# Designing a minibinder for a NIF family HAD-type phosphatase

How can a small protein hold a surface that mixes strand backbone, oily side chains and charges? Backbone needs hydrogen-bond partners, nonpolar groups need a close fit, and charges resist being taken out of water. That is the problem at this site on a NIF family HAD-type phosphatase from Enterobacterales.

Target sequence, possibly one domain of the protein: MKAIVFDLDNTLFKTDNCQPYLRSRAGREVISKLITDGTVTVTPIHERMVPFVNELVGNEKCDVYIFSDSPKDYCLSILKKYKLKIDDDNVYGSQHKPTAEDAQILEDYDGVVVVGDSP

Starting minibinder, 76 residues: GLSVRIRKAKKNIFVVTFEGDPITVTIAGRDVEDLLDLLEEFAELFEEESEEVLEEIRERVKEKAREYKEEERRRQ

The predicted pose of the binder on its target:
Amino acid sequence: MKAIVFDLDNTLFKTDNCQPYLRSRAGREVISKLITDGTVTVTPIHERMVPFVNELVGNEKCDVYIFSDSPKDYCLSILKKYKLKIDDDNVYGSQHKPTAEDAQILEDYDGVVVVGDSP
Amino acid sequence: GLSVRIRKAKKNIFVVTFEGDPITVTIAGRDVEDLLDLLEEFAELFEEESEEVLEEIRERVKEKAREYKEEERRRQ
């Protein structure tokens, strides 16, 4: 059993246009609604990212997580809009993404994959 | 280009890092072959890398992991 841990911002989706909202308390309170109603849109970081992630979610040999510094409701709004099948209970908002080494000791996983943006 | 590193972390944990564009994939575990198989699952997200480059990287990582395991065995 493997754990696959994704960041969301600029890892699953290009989210630079969300960042002005995410930097303020008021913005964080509205961004999920703006994504849901289509006022703000995002694009997958890679054209095959959504089907790639959903294939991992369907794989019985791995569990898929999101760990994001951004709010959980924001993360969930993007997942719902773009049909990513990651279990809501595996989405951790406002949390630092662990290093792969740290994640190895999180659960009884045989291995851990941590996916982030490139500097 | 794709940058590949391997290191040994805490007891019997190997960490392999693949830095590419646009993402970085870091894989940790106790079995290097298993880690390399996981990398191959993610290889499609690095479309710009050739199969030959990925195979060379695989062999380099296996060699380095063998060196770490040999080194650990001698210390015991």

All structures and binding changes here are computer predictions, with nothing measured in the lab. Each step makes one substitution in the template, the best binder design so far.

## Step 1

Binder L45, in the helix, rests against target H46, M49 and F52. Does L to V at position 45 improve, impair or maintain binding?

It likely impairs binding severely, and the complex cannot be modelled with confidence. Valine is shorter and less suited to helices, so it may fail to reach this patch.

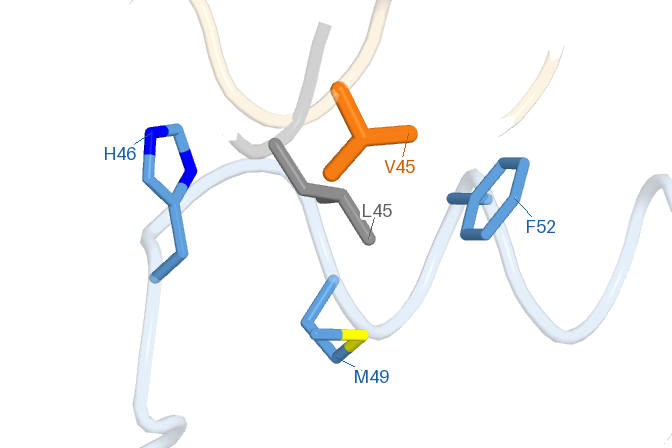
L to V at position 45 beside target H46, M49 and F52, with the old side chain gray, the new one orange and target residues blue. In every panel, a dashed line is a polar contact in that particular model; a bond that most other predictions lack is treated as absent in the text.

## Step 2

Binder E41, also in the helix, grazes target F52. What affinity change is expected from E to R at position 41?

A decrease is predicted. Arginine lies against F52 and forms a salt bridge with target E55. Although the binder gains some contacts elsewhere, its R7 and A9 lose target E101, and its A28 loses target A100. Those losses may outweigh the gains.

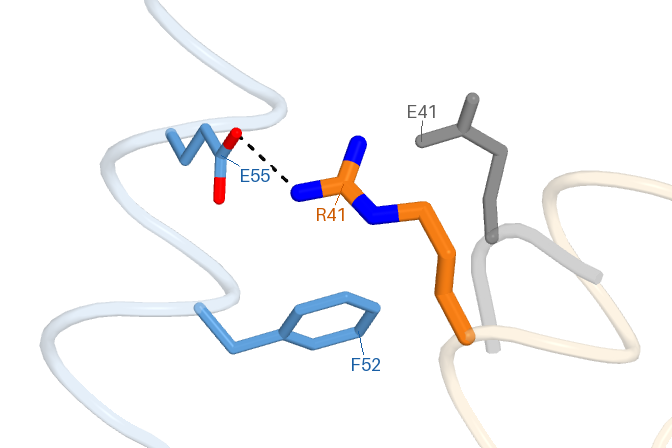
E to R at position 41, with target F52 and E55.

## Step 3

Binder I23, in the third strand, touches target T11 and V115, and its backbone hydrogen-bonds to target S118. How does I to T at position 23 affect the favourability of binding?

Predicted favourability falls sharply, and no reliable binding arrangement emerges. Threonine keeps the branching but is smaller and polar, probably a poor match for V115.

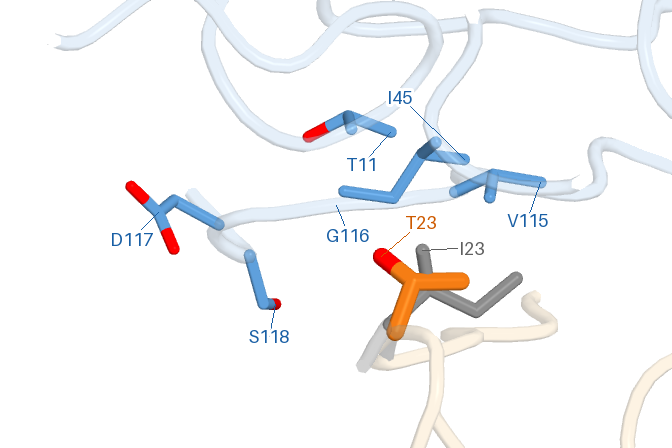
I to T at position 23, with target T11, V115 and S118.

## Step 4

Binder G29, in the same strand, only brushes target D110 and G111. Is G to H at position 29 beneficial, detrimental or neutral?

It is predicted to be beneficial, and this design becomes the template. Histidine settles against both residues and hydrogen-bonds to the backbone of D110. Having a side chain here plausibly outweighs the loss of the binder D34 salt bridge to target K2 and the binder F42 contact with target F6.

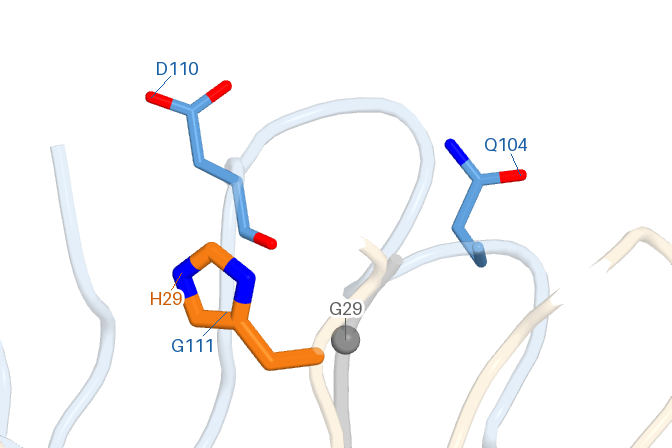
G to H at position 29, with target Q104, D110 and G111.

## Step 5

With H29 in place, binder I23 still meets target T11, V115 and S118. Does I to T at position 23 now improve, impair or maintain binding?

It likely impairs binding greatly, again without a trustworthy model of the complex. The added histidine does not appear to compensate for lost nonpolar bulk here.

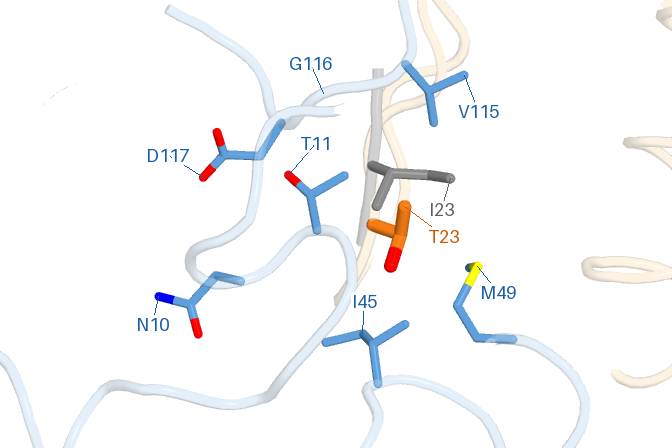
I to T at position 23, with target T11, I45 and V115.

## Step 6

Binder L45 now contacts target M49 and F52. What should L to V at position 45 do to affinity?

A large decrease is expected, and the binder's placement becomes uncertain. Both partners are nonpolar, as is valine, which suggests that shape matters as well as oiliness.

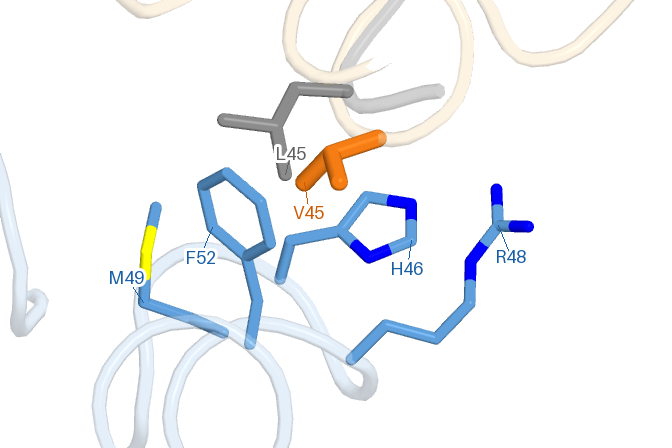
L to V at position 45, with target H46, R48, M49 and F52.

## Step 7

Binder E41 lightly touches target F52 and L56. How does E to R at position 41 affect the favourability of binding on this template?

Computed favourability is essentially unaffected, so the template stays. Arginine leans on L56, while binder T24 loses a hydrogen bond to target S118. These changes may roughly cancel.

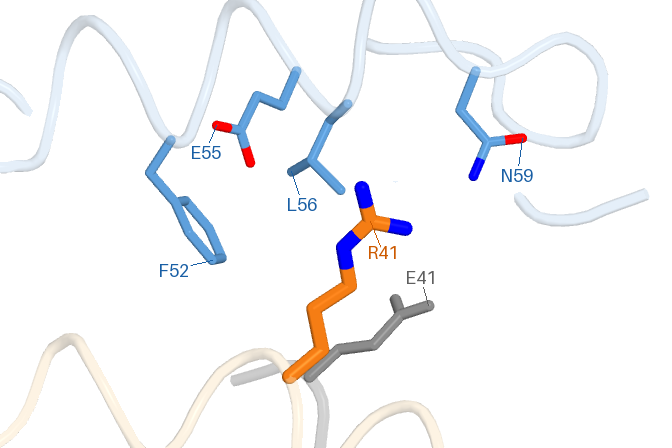
E to R at position 41, with target F52, E55 and L56.

## Step 8

Binder T26, in the third strand, touches target A100 and pairs backbone to backbone with target V114. Is T to W at position 26 beneficial, detrimental or neutral?

It is predicted to be highly detrimental, with no dependable bound structure. The bulky indole may not fit beside A100 while the strands stay close enough to pair.

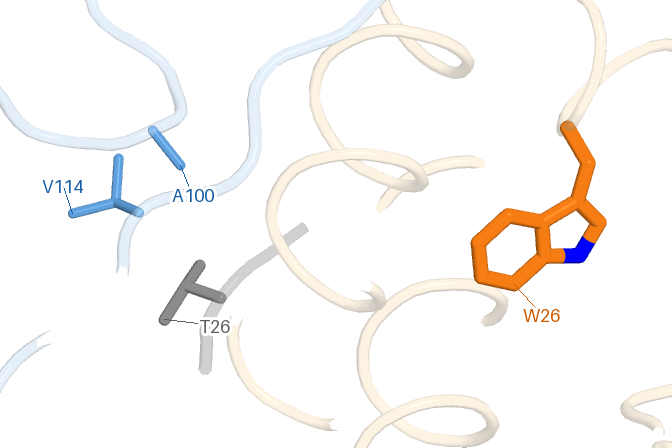
T to W at position 26, overlaid on the template's pose, with target A100 and V114.

## Step 9

Binder L38, in the helix, sits against target K2 and V113. Does L to Y at position 38 improve, impair or maintain binding?

It likely impairs binding by a wide margin. Tyrosine keeps both partners and adds target I4. However, binder F42 loses I4, binder I23 loses target T11, and binder H29 loses its hydrogen bond to target D110. The ring seems to unsettle the wider fit.

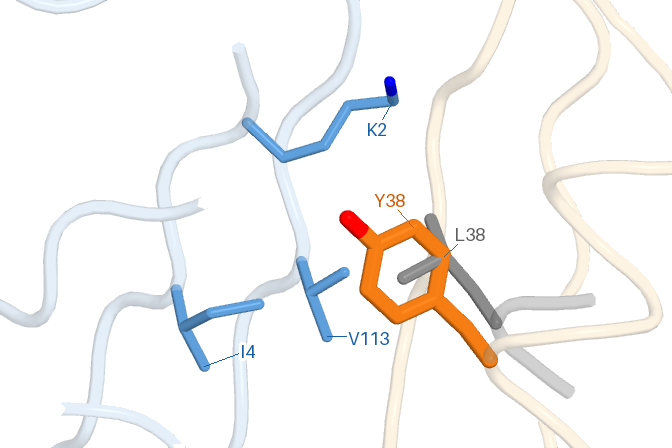
L to Y at position 38, with target K2, I4 and V113.

## Step 10

Binder L38 has one charged partner, target K2, and one nonpolar partner, target V113. What affinity change is expected from L to E at position 38?

The prediction is a decrease. Glutamate touches both and forms a salt bridge with K2, but this probably does not repay the cost of placing a charge against V113.

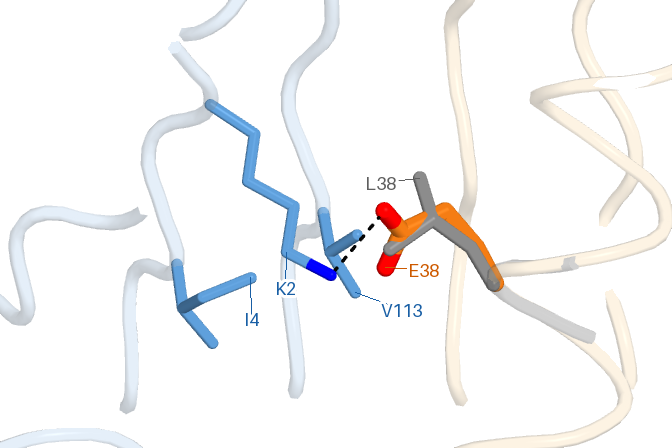
L to E at position 38, with target K2, I4 and V113.

## Step 11

Binder E44, in the helix, lies against target F52. How does E to H at position 44 affect the favourability of binding?

It is about unchanged in the model, and the template is kept. Histidine also contacts F52, so either side chain may serve. Binder I23 and T24 lose hydrogen bonds to target S118 at little apparent cost.

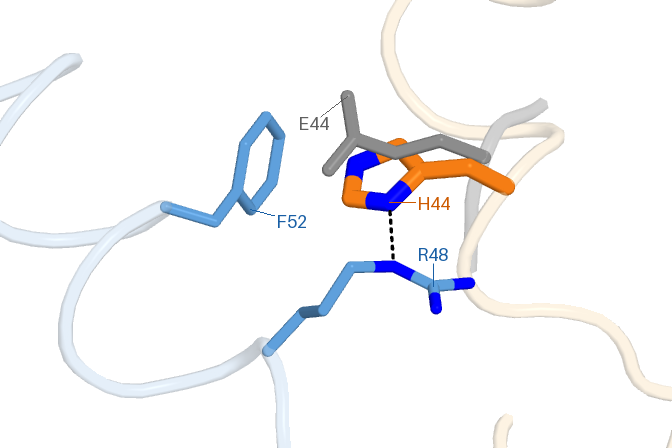
E to H at position 44, with target R48 and F52.

## Step 12

Return to binder L38, against target K2 and V113. Is L to D at position 38 beneficial, detrimental or neutral?

It is computed to be detrimental. Aspartate keeps both contacts and forms a salt bridge with K2, while binder E41 gains its own bridge to K2 and a contact with target L56. As with glutamate, ion pairing seems a poor trade for leucine's nonpolar fit.

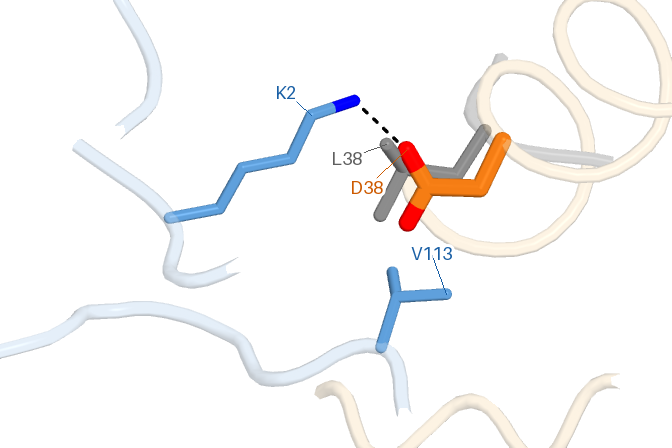
L to D at position 38, with target K2 and V113.

## Step 13

Binder E47, in a loop, has no consistent target contact in this template. Does E to A at position 47 improve, impair or maintain binding?

It likely impairs binding. Alanine has no lasting partner either. Binder F42 gains target L56 and binder E44 loses target F52, but these shifts offer no clear explanation.

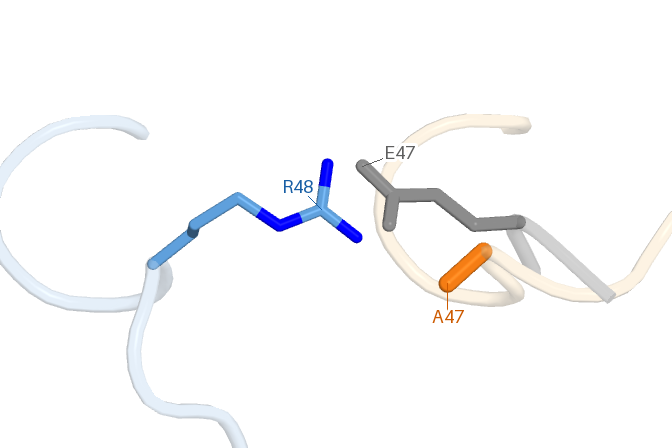
E to A at position 47, with target R48.

## Step 14

Binder F42 reaches from the helix to target I4, F52, V113 and V115. What affinity change is expected from F to L at position 42?

A steep decrease is predicted, with no convincing complex. Leucine is nonpolar too, but probably cannot span the pocket as the broad aromatic ring does.

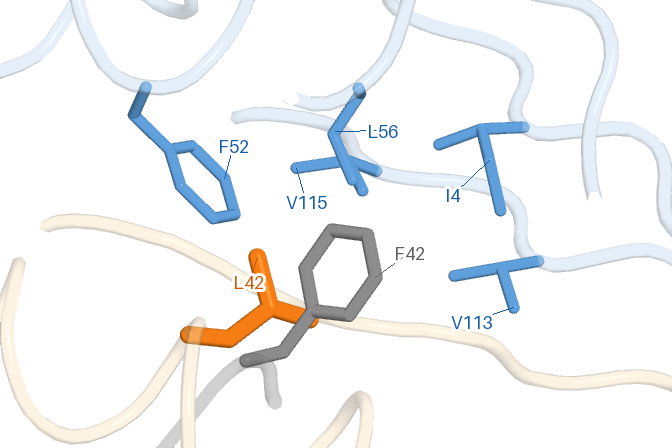
F to L at position 42, with target I4, F52, L56, V113 and V115.

## Step 15

Binder N12, in the loop between the first two strands, makes no regular contact with the target. How does N to G at position 12 affect the favourability of binding?

Predicted favourability goes up, and this design, carrying G12 and H29, becomes the template. Glycine has no steady partner either, so contacts do not explain the gain. It may ease the turn between the binder's strands.

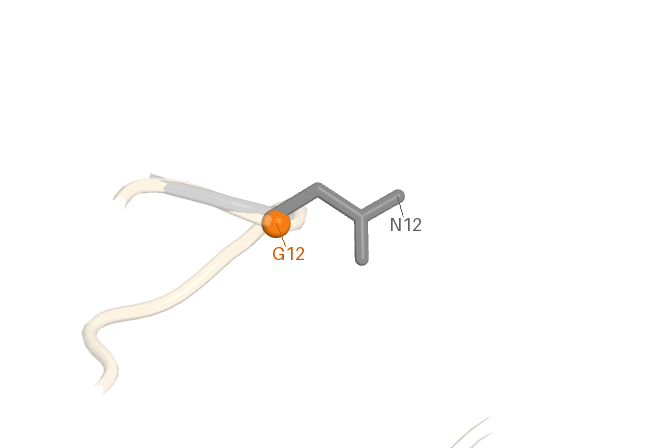
N to G at position 12, with no target residue near enough to draw.

## Step 16

In the new template, binder I23 nestles against target T11 and V115. Is I to T at position 23 beneficial, detrimental or neutral?

It is predicted to be strongly detrimental, once more leaving the bound position uncertain. The same result on each template suggests that this spot needs isoleucine's nonpolar surface.

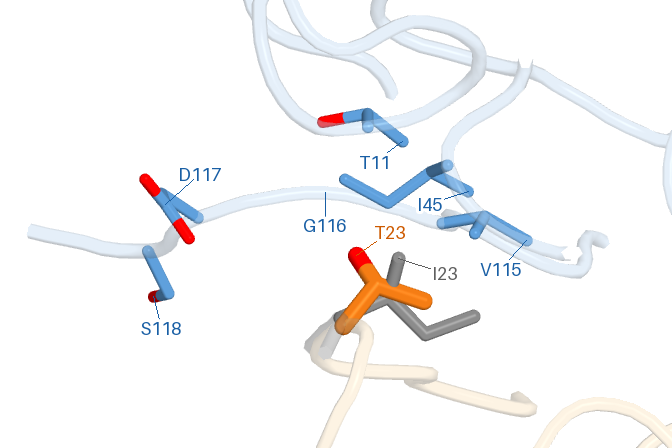
I to T at position 23, with target T11, I45 and V115.

## Step 17

Binder L45 here touches target H46, M49 and F52. Does L to V at position 45 improve, impair or maintain binding?

It likely impairs binding heavily, and no credible complex results. Leucine's reach and preference for helices remain the probable reasons.

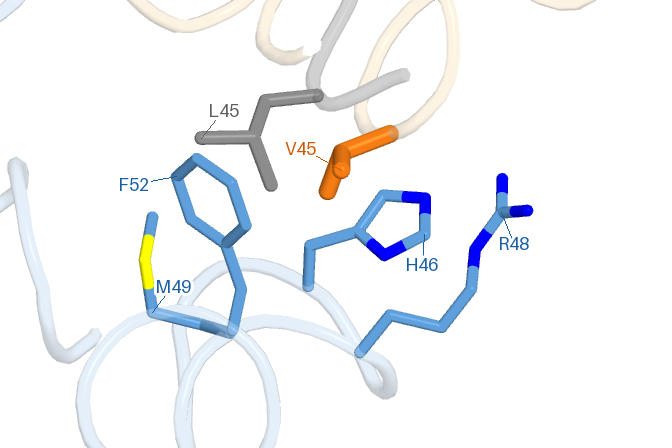
L to V at position 45, with target H46, R48, M49 and F52.

## Step 18

Binder E41 now skims target K2, F52 and L56. What affinity change is expected from E to R at position 41?

None to speak of is predicted, and the template stands. Arginine contacts F52 and forms a salt bridge with target E55, as in step 2. That bridge may be too exposed to water to add much.

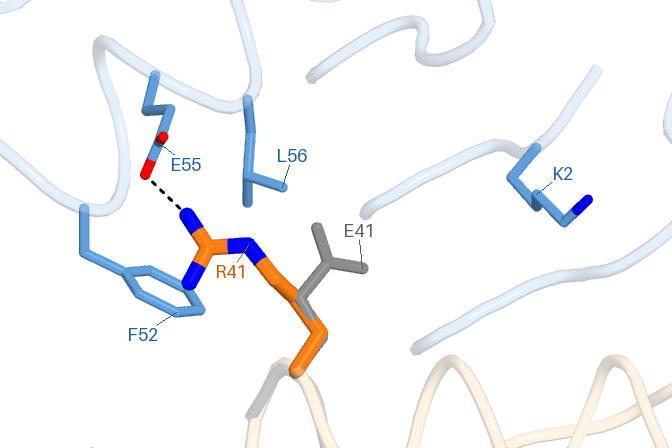
E to R at position 41, with target K2, F52, E55 and L56.

## Step 19

Binder E47 makes only glancing contact with target H46. How does E to G at position 47 affect the favourability of binding?

Computed favourability goes down. Glycine holds no steady contact, and binder T24 loses its hydrogen bond to the backbone of target D117. Since alanine also fares worse, glutamate may help through loop shape or longer-range charge effects, though the contacts leave this open.

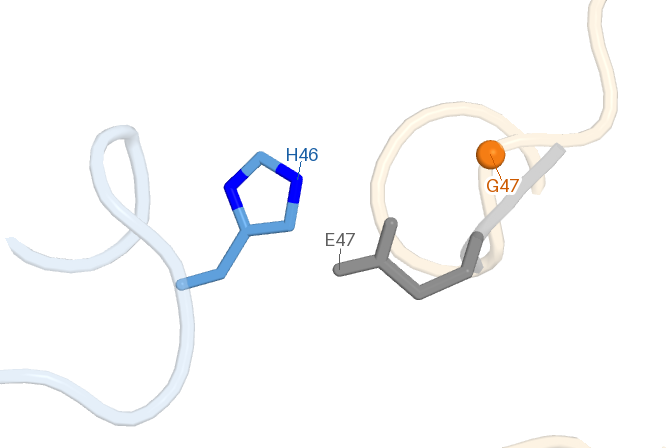
E to G at position 47, with target H46.

## What this target wants from a binder

The best design comes from step 15 and carries G to H at position 29 and N to G at position 12. It is predicted to bind far better than the starting design, with a confidently modelled interface.

Final sequence: GLSVRIRKAKKGIFVVTFEGDPITVTIAHRDVEDLLDLLEEFAELFEEESEEVLEEIRERVKEKAREYKEEERRRQ

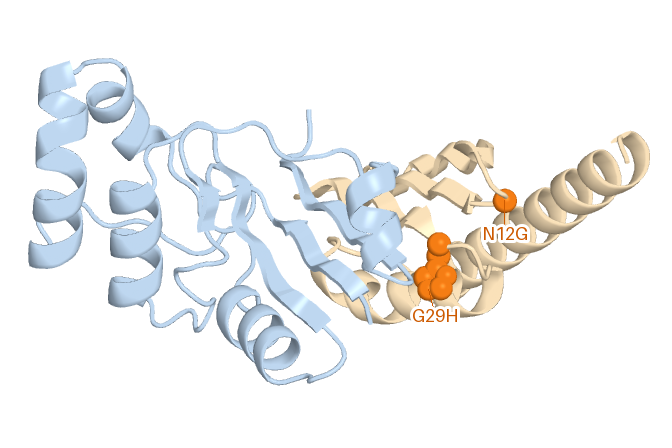
The whole final complex, with the target pale blue, the binder pale orange and the side chains that differ from the start as orange spheres.

The predictions favor a binder strand paired with the target's, through backbone hydrogen bonds from binder P22, T24, T26 and A28 to target S118, G116, V114 and V112, respectively. Along this strand they favor nonpolar isoleucine at 23 against target T11 and V115, compact threonine at 26 beside target A100, and histidine at 29 against target D110 and G111.

On the binder helix, they favor well-fitted nonpolar side chains: L38 against target K2 and V113, aromatic F42 among target I4, F52, L56, V113 and V115, and L45 against target H46, M49 and F52. Binder position 44 accepts glutamate or histidine, while arginine at 41 brings no predicted gain. In the binder's loops, glycine is preferred at 12 and glutamate at 47, for reasons that remain uncertain.

The predictions argue against shrinking the nonpolar side chains at 23, 42 and 45, placing large rings at 26 or 38, and trading L38 for an acid, even one that forms a salt bridge.